# An antibody Fv against a Ruminococcus EndoU domain protein

## The starting design

The target is a bacterial EndoU nuclease domain-containing protein from Ruminococcus, possibly just one domain of it. The binder is an antibody Fv, numbered sequentially along each chain. Every structure and binding outcome here is a computed prediction, with no assay behind it.

Target sequence: MFVEKHRVEELDEPVDVYNFHVEDYHTYFVGESAVWVHNSECKVSTSRRDHILEGEGPNDPGHGPNRGFGNSAFPDTWTDDYAIKAVEDVANSPNSTWRQSTGPGGGRNAPVTIGGPDANAPLTTRNGRPVRFIVEGRNHGLDVRVIVEPGGEGIVTGFPINR

Starting design: VH: QVQLQESGPGLVKPSETLSLTCSVSGASVSSASSIWIRQPAGKGLEWIGRFLNPDYISYNPSLRSRVTMSVDTSKNQFSLKLTSVTAADTAVYYCARTRGIFDLGIGFAYWGQGTLVTVSS VL: DIQMTQSPATLSASVGDRVSITCRASQSIYNQLAWYQQKPGKAPKLLIYKASTLQSGVPSRFSGSGSGSEFTLTISSLQPDDFAIYYCQQLKTDPETFGQGTKVEIK

Folding the sequences together gives this model.
Amino acid sequence: MFVEKHRVEELDEPVDVYNFHVEDYHTYFVGESAVWVHNSECKVSTSRRDHILEGEGPNDPGHGPNRGFGNSAFPDTWTDDYAIKAVEDVANSPNSTWRQSTGPGGGRNAPVTIGGPDANAPLTTRNGRPVRFIVEGRNHGLDVRVIVEPGGEGIVTGFPINR
Amino acid sequence: QVQLQESGPGLVKPSETLSLTCSVSGASVSSASSIWIRQPAGKGLEWIGRFLNPDYISYNPSLRSRVTMSVDTSKNQFSLKLTSVTAADTAVYYCARTRGIFDLGIGFAYWGQGTLVTVSS
Amino acid sequence: DIQMTQSPATLSASVGDRVSITCRASQSIYNQLAWYQQKPGKAPKLLIYKASTLQSGVPSRFSGSGSGSEFTLTISSLQPDDFAIYYCQQLKTDPETFGQGTKVEIK
């Protein structure tokens, strides 16, 4: 198993989401390359934390525990930090399913892959916006959906899903 | 019934490492969150950290650079190390535990009796 | 960090009195608050969680109320066993901070 470092850009603020070049890094650097383990995993940024937990308004409620948001919320026995951990764990799990949601080739009929985006999927749309993926997994006793932009911010949002 | 018991040296010299262990009986150490709390004489309670599992360990930011928690499942124990201690670290140290592994926001249902650690030359 | 502020710091009361202790959070913690009782030389004991739910084995004279950023612990008829220090704790985010305590002492 081979691990390659993220390209880490130094920003003016301390909270960053690390984006990795899809195609290559969870998969291969063959030969003498160092093994990359999940200690450079995607994290939820401060602004995305607030979006996930609190939402954006009455018509865009959040998913945080103990806020009365109903079935789309994490369990009321959880803390906020544990809810965010569950989102991060699904996004970073090698067992989660990935399906391209936006951009060329995205949508309901896009290929489903395991542990990462389809190698043939674009990173940006035709107008330069990051492509989004629906990432789903069972973790912490829940089915969780996470929206991920590998060519952009990384984790965009996440929430439990009901069947 | 679940019981917790702190153990470790009662006296630690300045600049050295404070090491404490909490023995859990009546349940697996892995079946709930493990917590350390301290209380200086005549003062309030300070949350030190939580160990839920190897992938979720959280420390009070005020202590993060000096604190390490660990679990030994074979001995059914969890431990605290606090490095570079000063007189300000003199306190009664409590181990505590949640009711269950997913009862993170419920509070601490189980506590040890506490052990005094004095930092003095 | 979320700061928890209790009032009063000390409360003198007699057996049979109704007493109330207030806890304020520096931001909304919804209902994610616990109350503890601590007697001299003993560990804290959980009384109430999720602001108003009584822990098993705790006498019904204890009750909790409030939500958001202001919470109250009430003892409806103070008993000799209730002279102790009381702490609130927020459980919304790590570090799960405690209030500074309220001492309930005999008048």

The Fv sits across a target loop, Asp76 to Thr79, and the following helix, which carries Asp80, Asp81, Tyr82 and Lys85. In CDR-H3, heavy Phe102, Leu104 and Gly105 hydrogen-bond through their backbones to target Thr77. Heavy Leu52, Tyr56, Phe102 and Leu104 gather around target Tyr82. The light chain reaches target Glu54, Asn66 and Arg67 with CDR-L1, Asn66 and Asp76 with CDR-L2, and Asp80 and Asp81 with CDR-L3.

Each variant is built on, and compared with, the best design so far, called the incumbent.

## The heavy chain at Thr77 and Tyr82

The predicted binding call for heavy D103S is a large loss. Heavy Asp103, in CDR-H3, only grazes target Thr77, yet with serine the complex cannot be placed reliably. So faint a contact does not explain the result, though the aspartate might help shape its own loop.

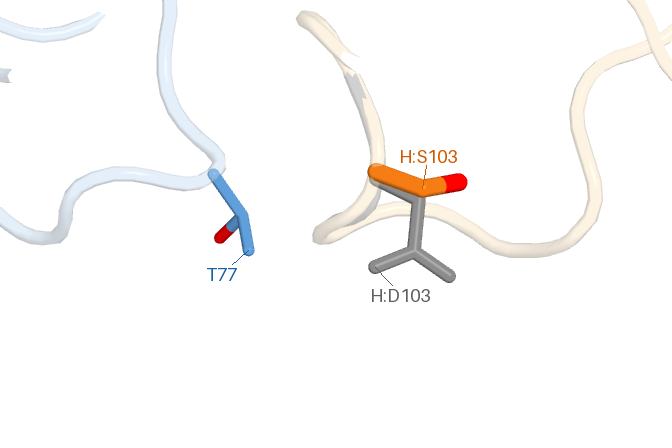
Heavy D103S beside target Thr77, with the old side chain gray, the new one orange and target residues blue. In every panel, a dashed line is a polar contact in that particular model; a bond that most other predictions lack is treated as absent in the text.

Adding heavy Y56L should make binding much weaker. In CDR-H2, Tyr56 lies against target Tyr82 and Lys85, while the leucine variant finds no dependable binding position. A broad aromatic ring can cover both a neighbouring ring and a lysine's hydrocarbon stem, which the smaller, branched leucine probably cannot.

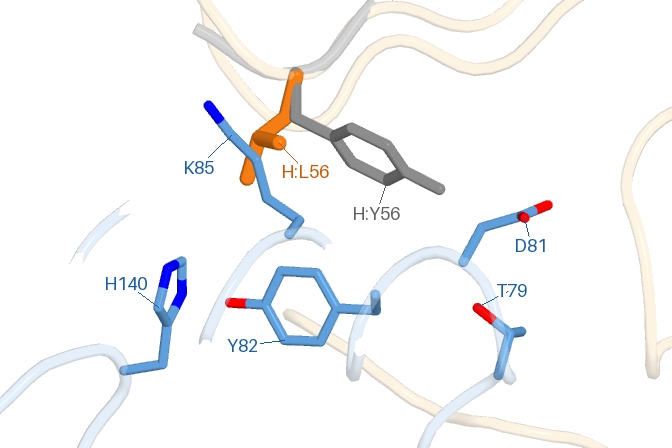
Heavy Y56L with target Thr79, Asp81, Tyr82, Lys85 and His140.

Against the incumbent, the heavy D103T variant loses badly on predicted affinity. The marginal contact of Asp103 with target Thr77 again gives way to an uncertain complex. Two small hydroxyl side chains fare alike, suggesting that the carboxylate's charge or shape matters.

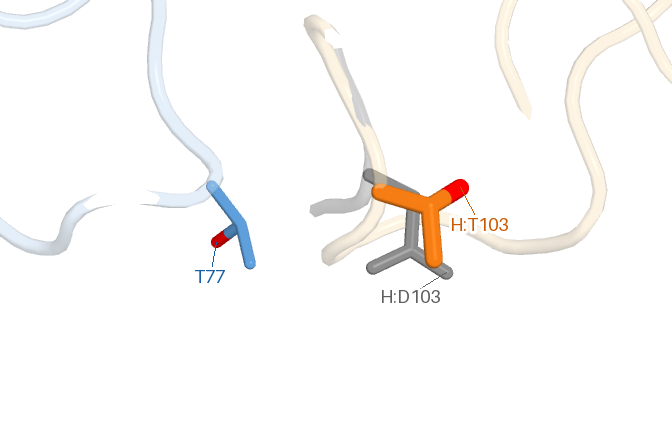
Heavy D103T beside target Thr77.

The modelled affinity of the heavy G105Y variant comes out far behind the incumbent's. Gly105, in CDR-H3, shares a main-chain hydrogen bond with target Thr77, and with tyrosine no convincing arrangement emerges. Such a bond needs close approach, which a bulky ring may obstruct.

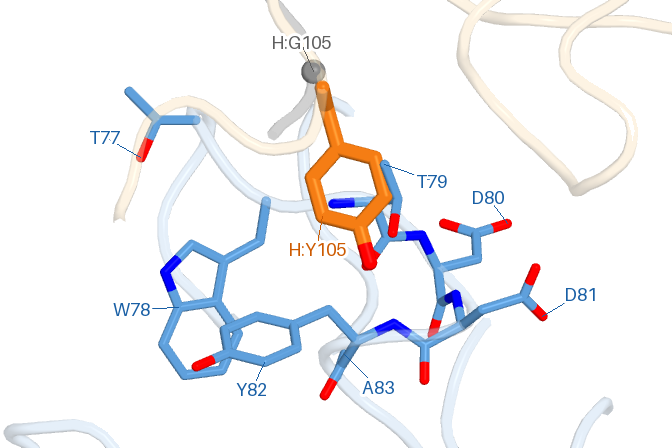
Heavy G105Y with the target stretch from Thr77 to Ala83.

If the binder acquires heavy G105E, the complex is expected to be much less stable. Here too, the backbone pairing with target Thr77 yields to an unsettled placement. Since an aromatic and an acid both fare poorly, the position probably needs glycine's small size or backbone freedom.

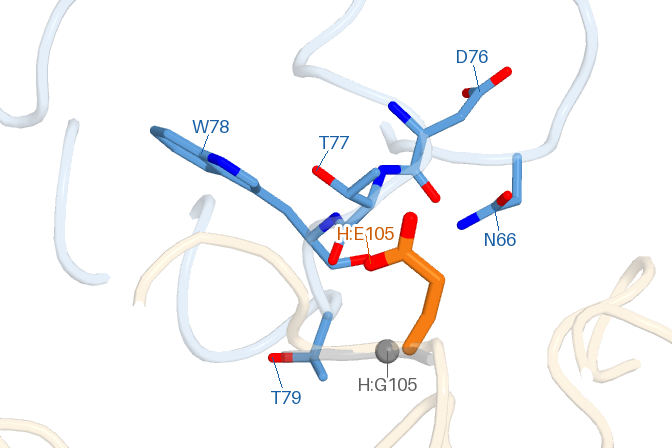
Heavy G105E with target Asn66 and Asp76 to Thr79.

## The light chain in CDR-L1 and CDR-L3

The light Y30F variant is likely to bind far less avidly than the incumbent. Tyr30, in CDR-L1, rests on target Asn66 and Arg67 and hydrogen-bonds to Glu54 and Arg67. The phenylalanine variant has no trustworthy pose. Only the hydroxyl is removed, so its hydrogen bonding appears important in this polar patch.

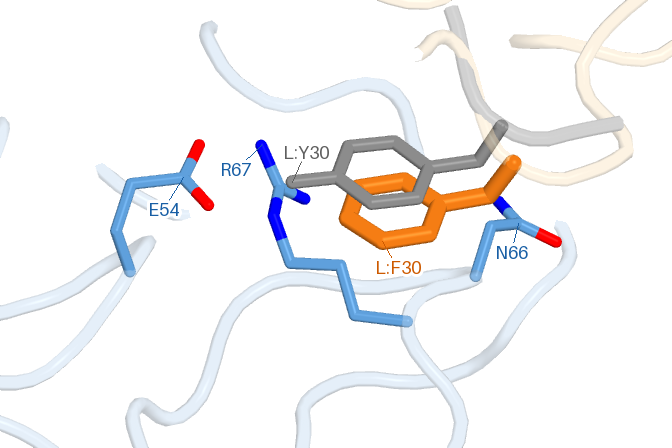
Light Y30F with target Glu54, Asn66 and Arg67.

For light D94P, the computed verdict on binding is a heavy loss. Asp94, in CDR-L3, hydrogen-bonds through its backbone to target Asp81, despite their like charges. With proline, the Fv cannot be positioned with confidence. Proline removes the charge, lacks a backbone NH and stiffens the loop, and any of these could be responsible.

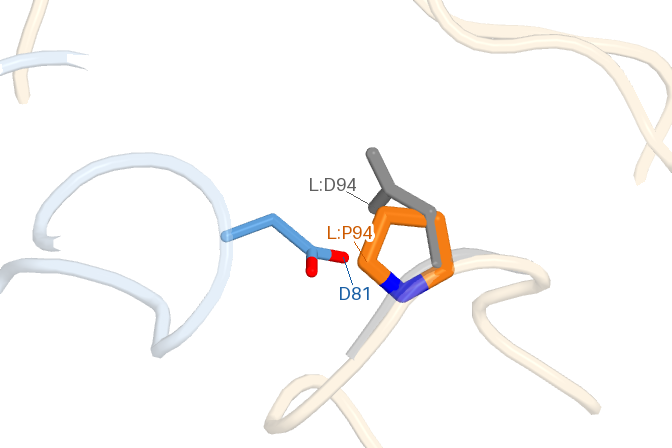
Light D94P beside target Asp81.

Introducing light E96Q should make binding much tighter. Both the glutamate and the glutamine at this CDR-L3 position merely brush target Thr79, so direct contacts do not explain the gain. Plausibly, it helps to shed a negative charge near a segment carrying target Asp76, Asp80 and Asp81. This variant becomes the incumbent.

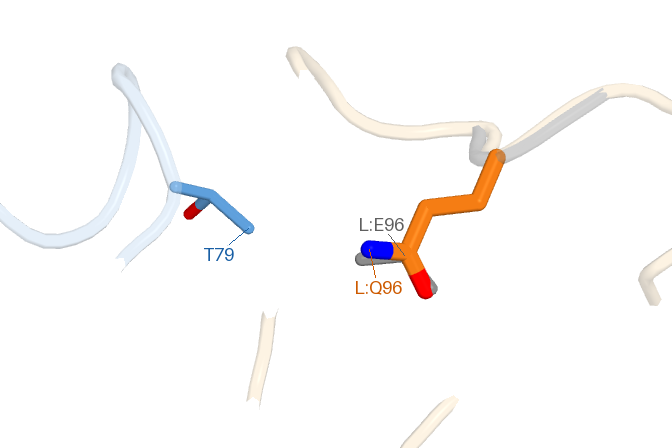
Light E96Q beside target Thr79.

Against the new incumbent, light D94N loses by a wide margin on predicted affinity. Asparagine keeps the backbone bond to target Asp81, removes the like-charge pairing, and adds packing and another hydrogen bond to that residue. Light Tyr30 also picks up a bond to target Arg67. These apparently favourable contacts leave the loss unexplained, and the incumbent keeps Asp94.

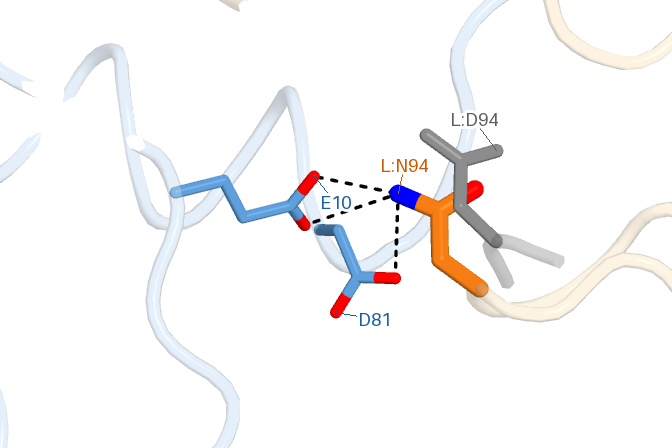
Light D94N with target Glu10 and Asp81.

## CDR-H3 and the patch around Asn66

The computed affinity of the heavy R99K/F102L variant comes out ahead of the incumbent's. Neither Arg99 nor Lys99 holds a lasting contact with the target. Leu102 keeps the phenylalanine's backbone bond to target Thr77 and its packing against Tyr82 and His140, and also reaches Trp78. Light Tyr30 gains a bond to target Arg67, as it does with light D94N.

Branched leucine may fit among the target's rings better than a flat phenyl group, but neither replacement is tested alone, so the credit cannot be assigned. Both are carried forward.

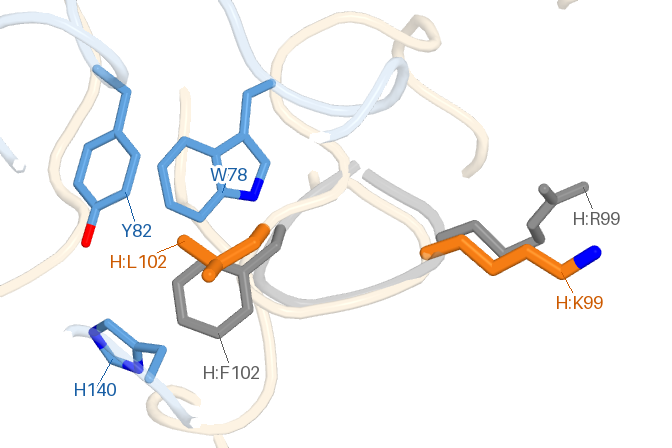
Heavy R99K/F102L with target Trp78, Tyr82 and His140.

With heavy I106L/light Y30Q, the complex is predicted to be much less stable. Heavy Leu106 sits against target Thr77 just as isoleucine does. Light Gln30 still lies on target Asn66 and Arg67 but lacks the tyrosine's hydrogen bonds to Glu54 and Arg67, perhaps for want of reach. That echoes light Y30F, although the heavy replacement may contribute.

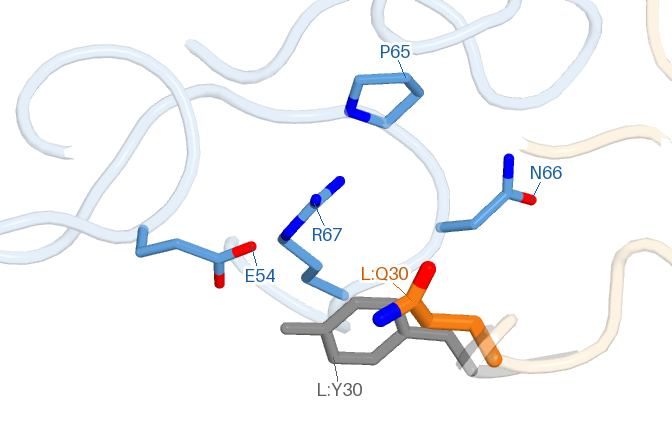
Light Y30Q with target Glu54, Pro65, Asn66 and Arg67.

The heavy L102F/light Y30S variant is likely to bind far more weakly than the incumbent. Restoring heavy Phe102 gives up the contact with target Trp78 while keeping the others. Light Ser30 touches only target Asn66, losing Glu54 and Arg67, and light Gln32 loses a hydrogen bond to Asn66. Serine's hydroxyl probably sits on too short a stalk, but the two replacements' effects cannot be separated.

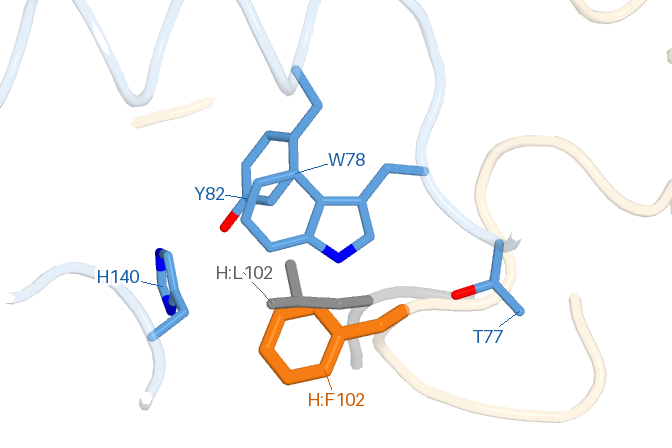
Heavy L102F with target Thr77, Trp78, Tyr82 and His140.

## Around Asp81 and Trp78

The predicted binding call for light D94E is a gain. Like aspartate, glutamate keeps the backbone bond to target Asp81 and leaves two negative charges close together, so the contacts offer no explanation. Taken with the proline and asparagine variants, this suggests that an acid suits the position, and the longer one may place its charge more comfortably. Light Glu94 joins the incumbent.

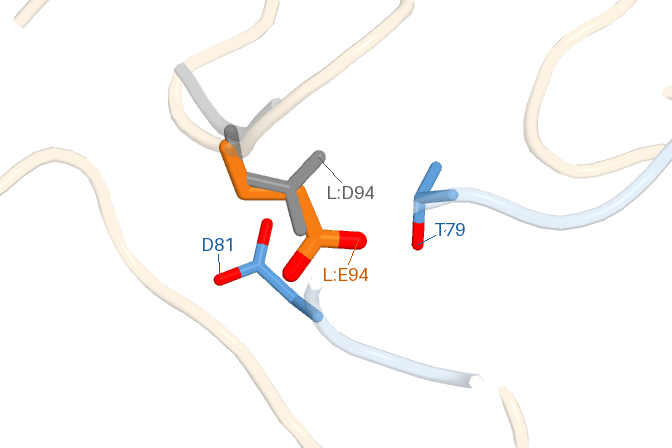
Light D94E with target Thr79 and Asp81.

Adding heavy L102P should weaken binding sharply. Leucine bonds through its backbone to target Thr77 and nestles against Trp78, Tyr82 and His140, whereas proline only skims Thr77, Trp78 and Tyr82. Its short ring and missing NH probably cost both the packing and the bond, so Leu102 stays.

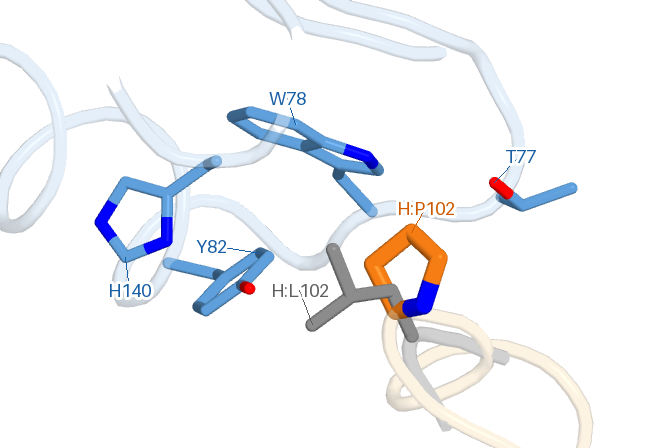
Heavy L102P with target Thr77, Trp78, Tyr82 and His140.

## What this target wants

The best design carries heavy R99K/F102L and light D94E/E96Q. It is predicted to bind far better than the start, with a confidently modelled interface.

Final design: VH: QVQLQESGPGLVKPSETLSLTCSVSGASVSSASSIWIRQPAGKGLEWIGRFLNPDYISYNPSLRSRVTMSVDTSKNQFSLKLTSVTAADTAVYYCARTKGILDLGIGFAYWGQGTLVTVSS VL: DIQMTQSPATLSASVGDRVSITCRASQSIYNQLAWYQQKPGKAPKLLIYKASTLQSGVPSRFSGSGSGSEFTLTISSLQPDDFAIYYCQQLKTEPQTFGQGTKVEIK

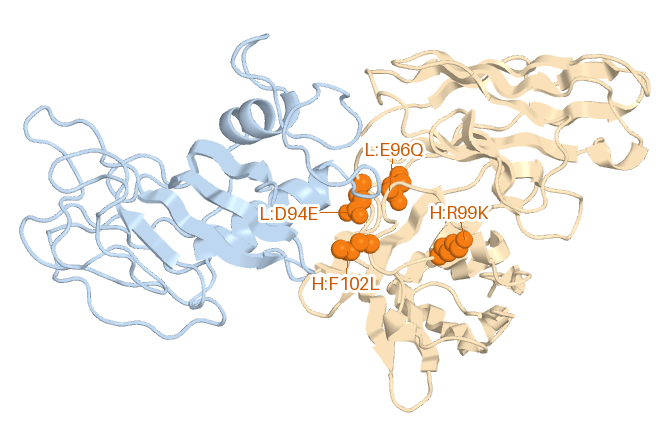
The whole final complex, with the target pale blue, the binder pale orange and side chains that differ from the start as orange spheres.

The predictions favor a CDR-H3 whose backbone at heavy 102, 104 and 105 bonds to target Thr77, with glycine at 105 and aspartate at 103. Target Tyr82 is best surrounded by heavy Leu52, Leu104, an aromatic Tyr56 and a hydrophobic side chain at 102, where leucine is favored in company with Lys99.

On the light chain, they favor Tyr30, whose ring covers target Asn66 and Arg67 while its hydroxyl reaches Glu54. Light Gln32 bonding to the backbone of target Trp78, Lys50 pairing with Asp76 and Lys92 bonding to Asp80 complete the modelled interface, though none is varied. Charge preferences are local: neutral glutamine at light 96, but an acid, preferably glutamate, at light 94.

The predictions argue against proline at heavy 102 or light 94, large side chains at heavy 105, and giving up either heavy Tyr56 or light Tyr30. They also caution against assuming that a residue with little contact is free to change, or that neutralizing a like-charge pair must help.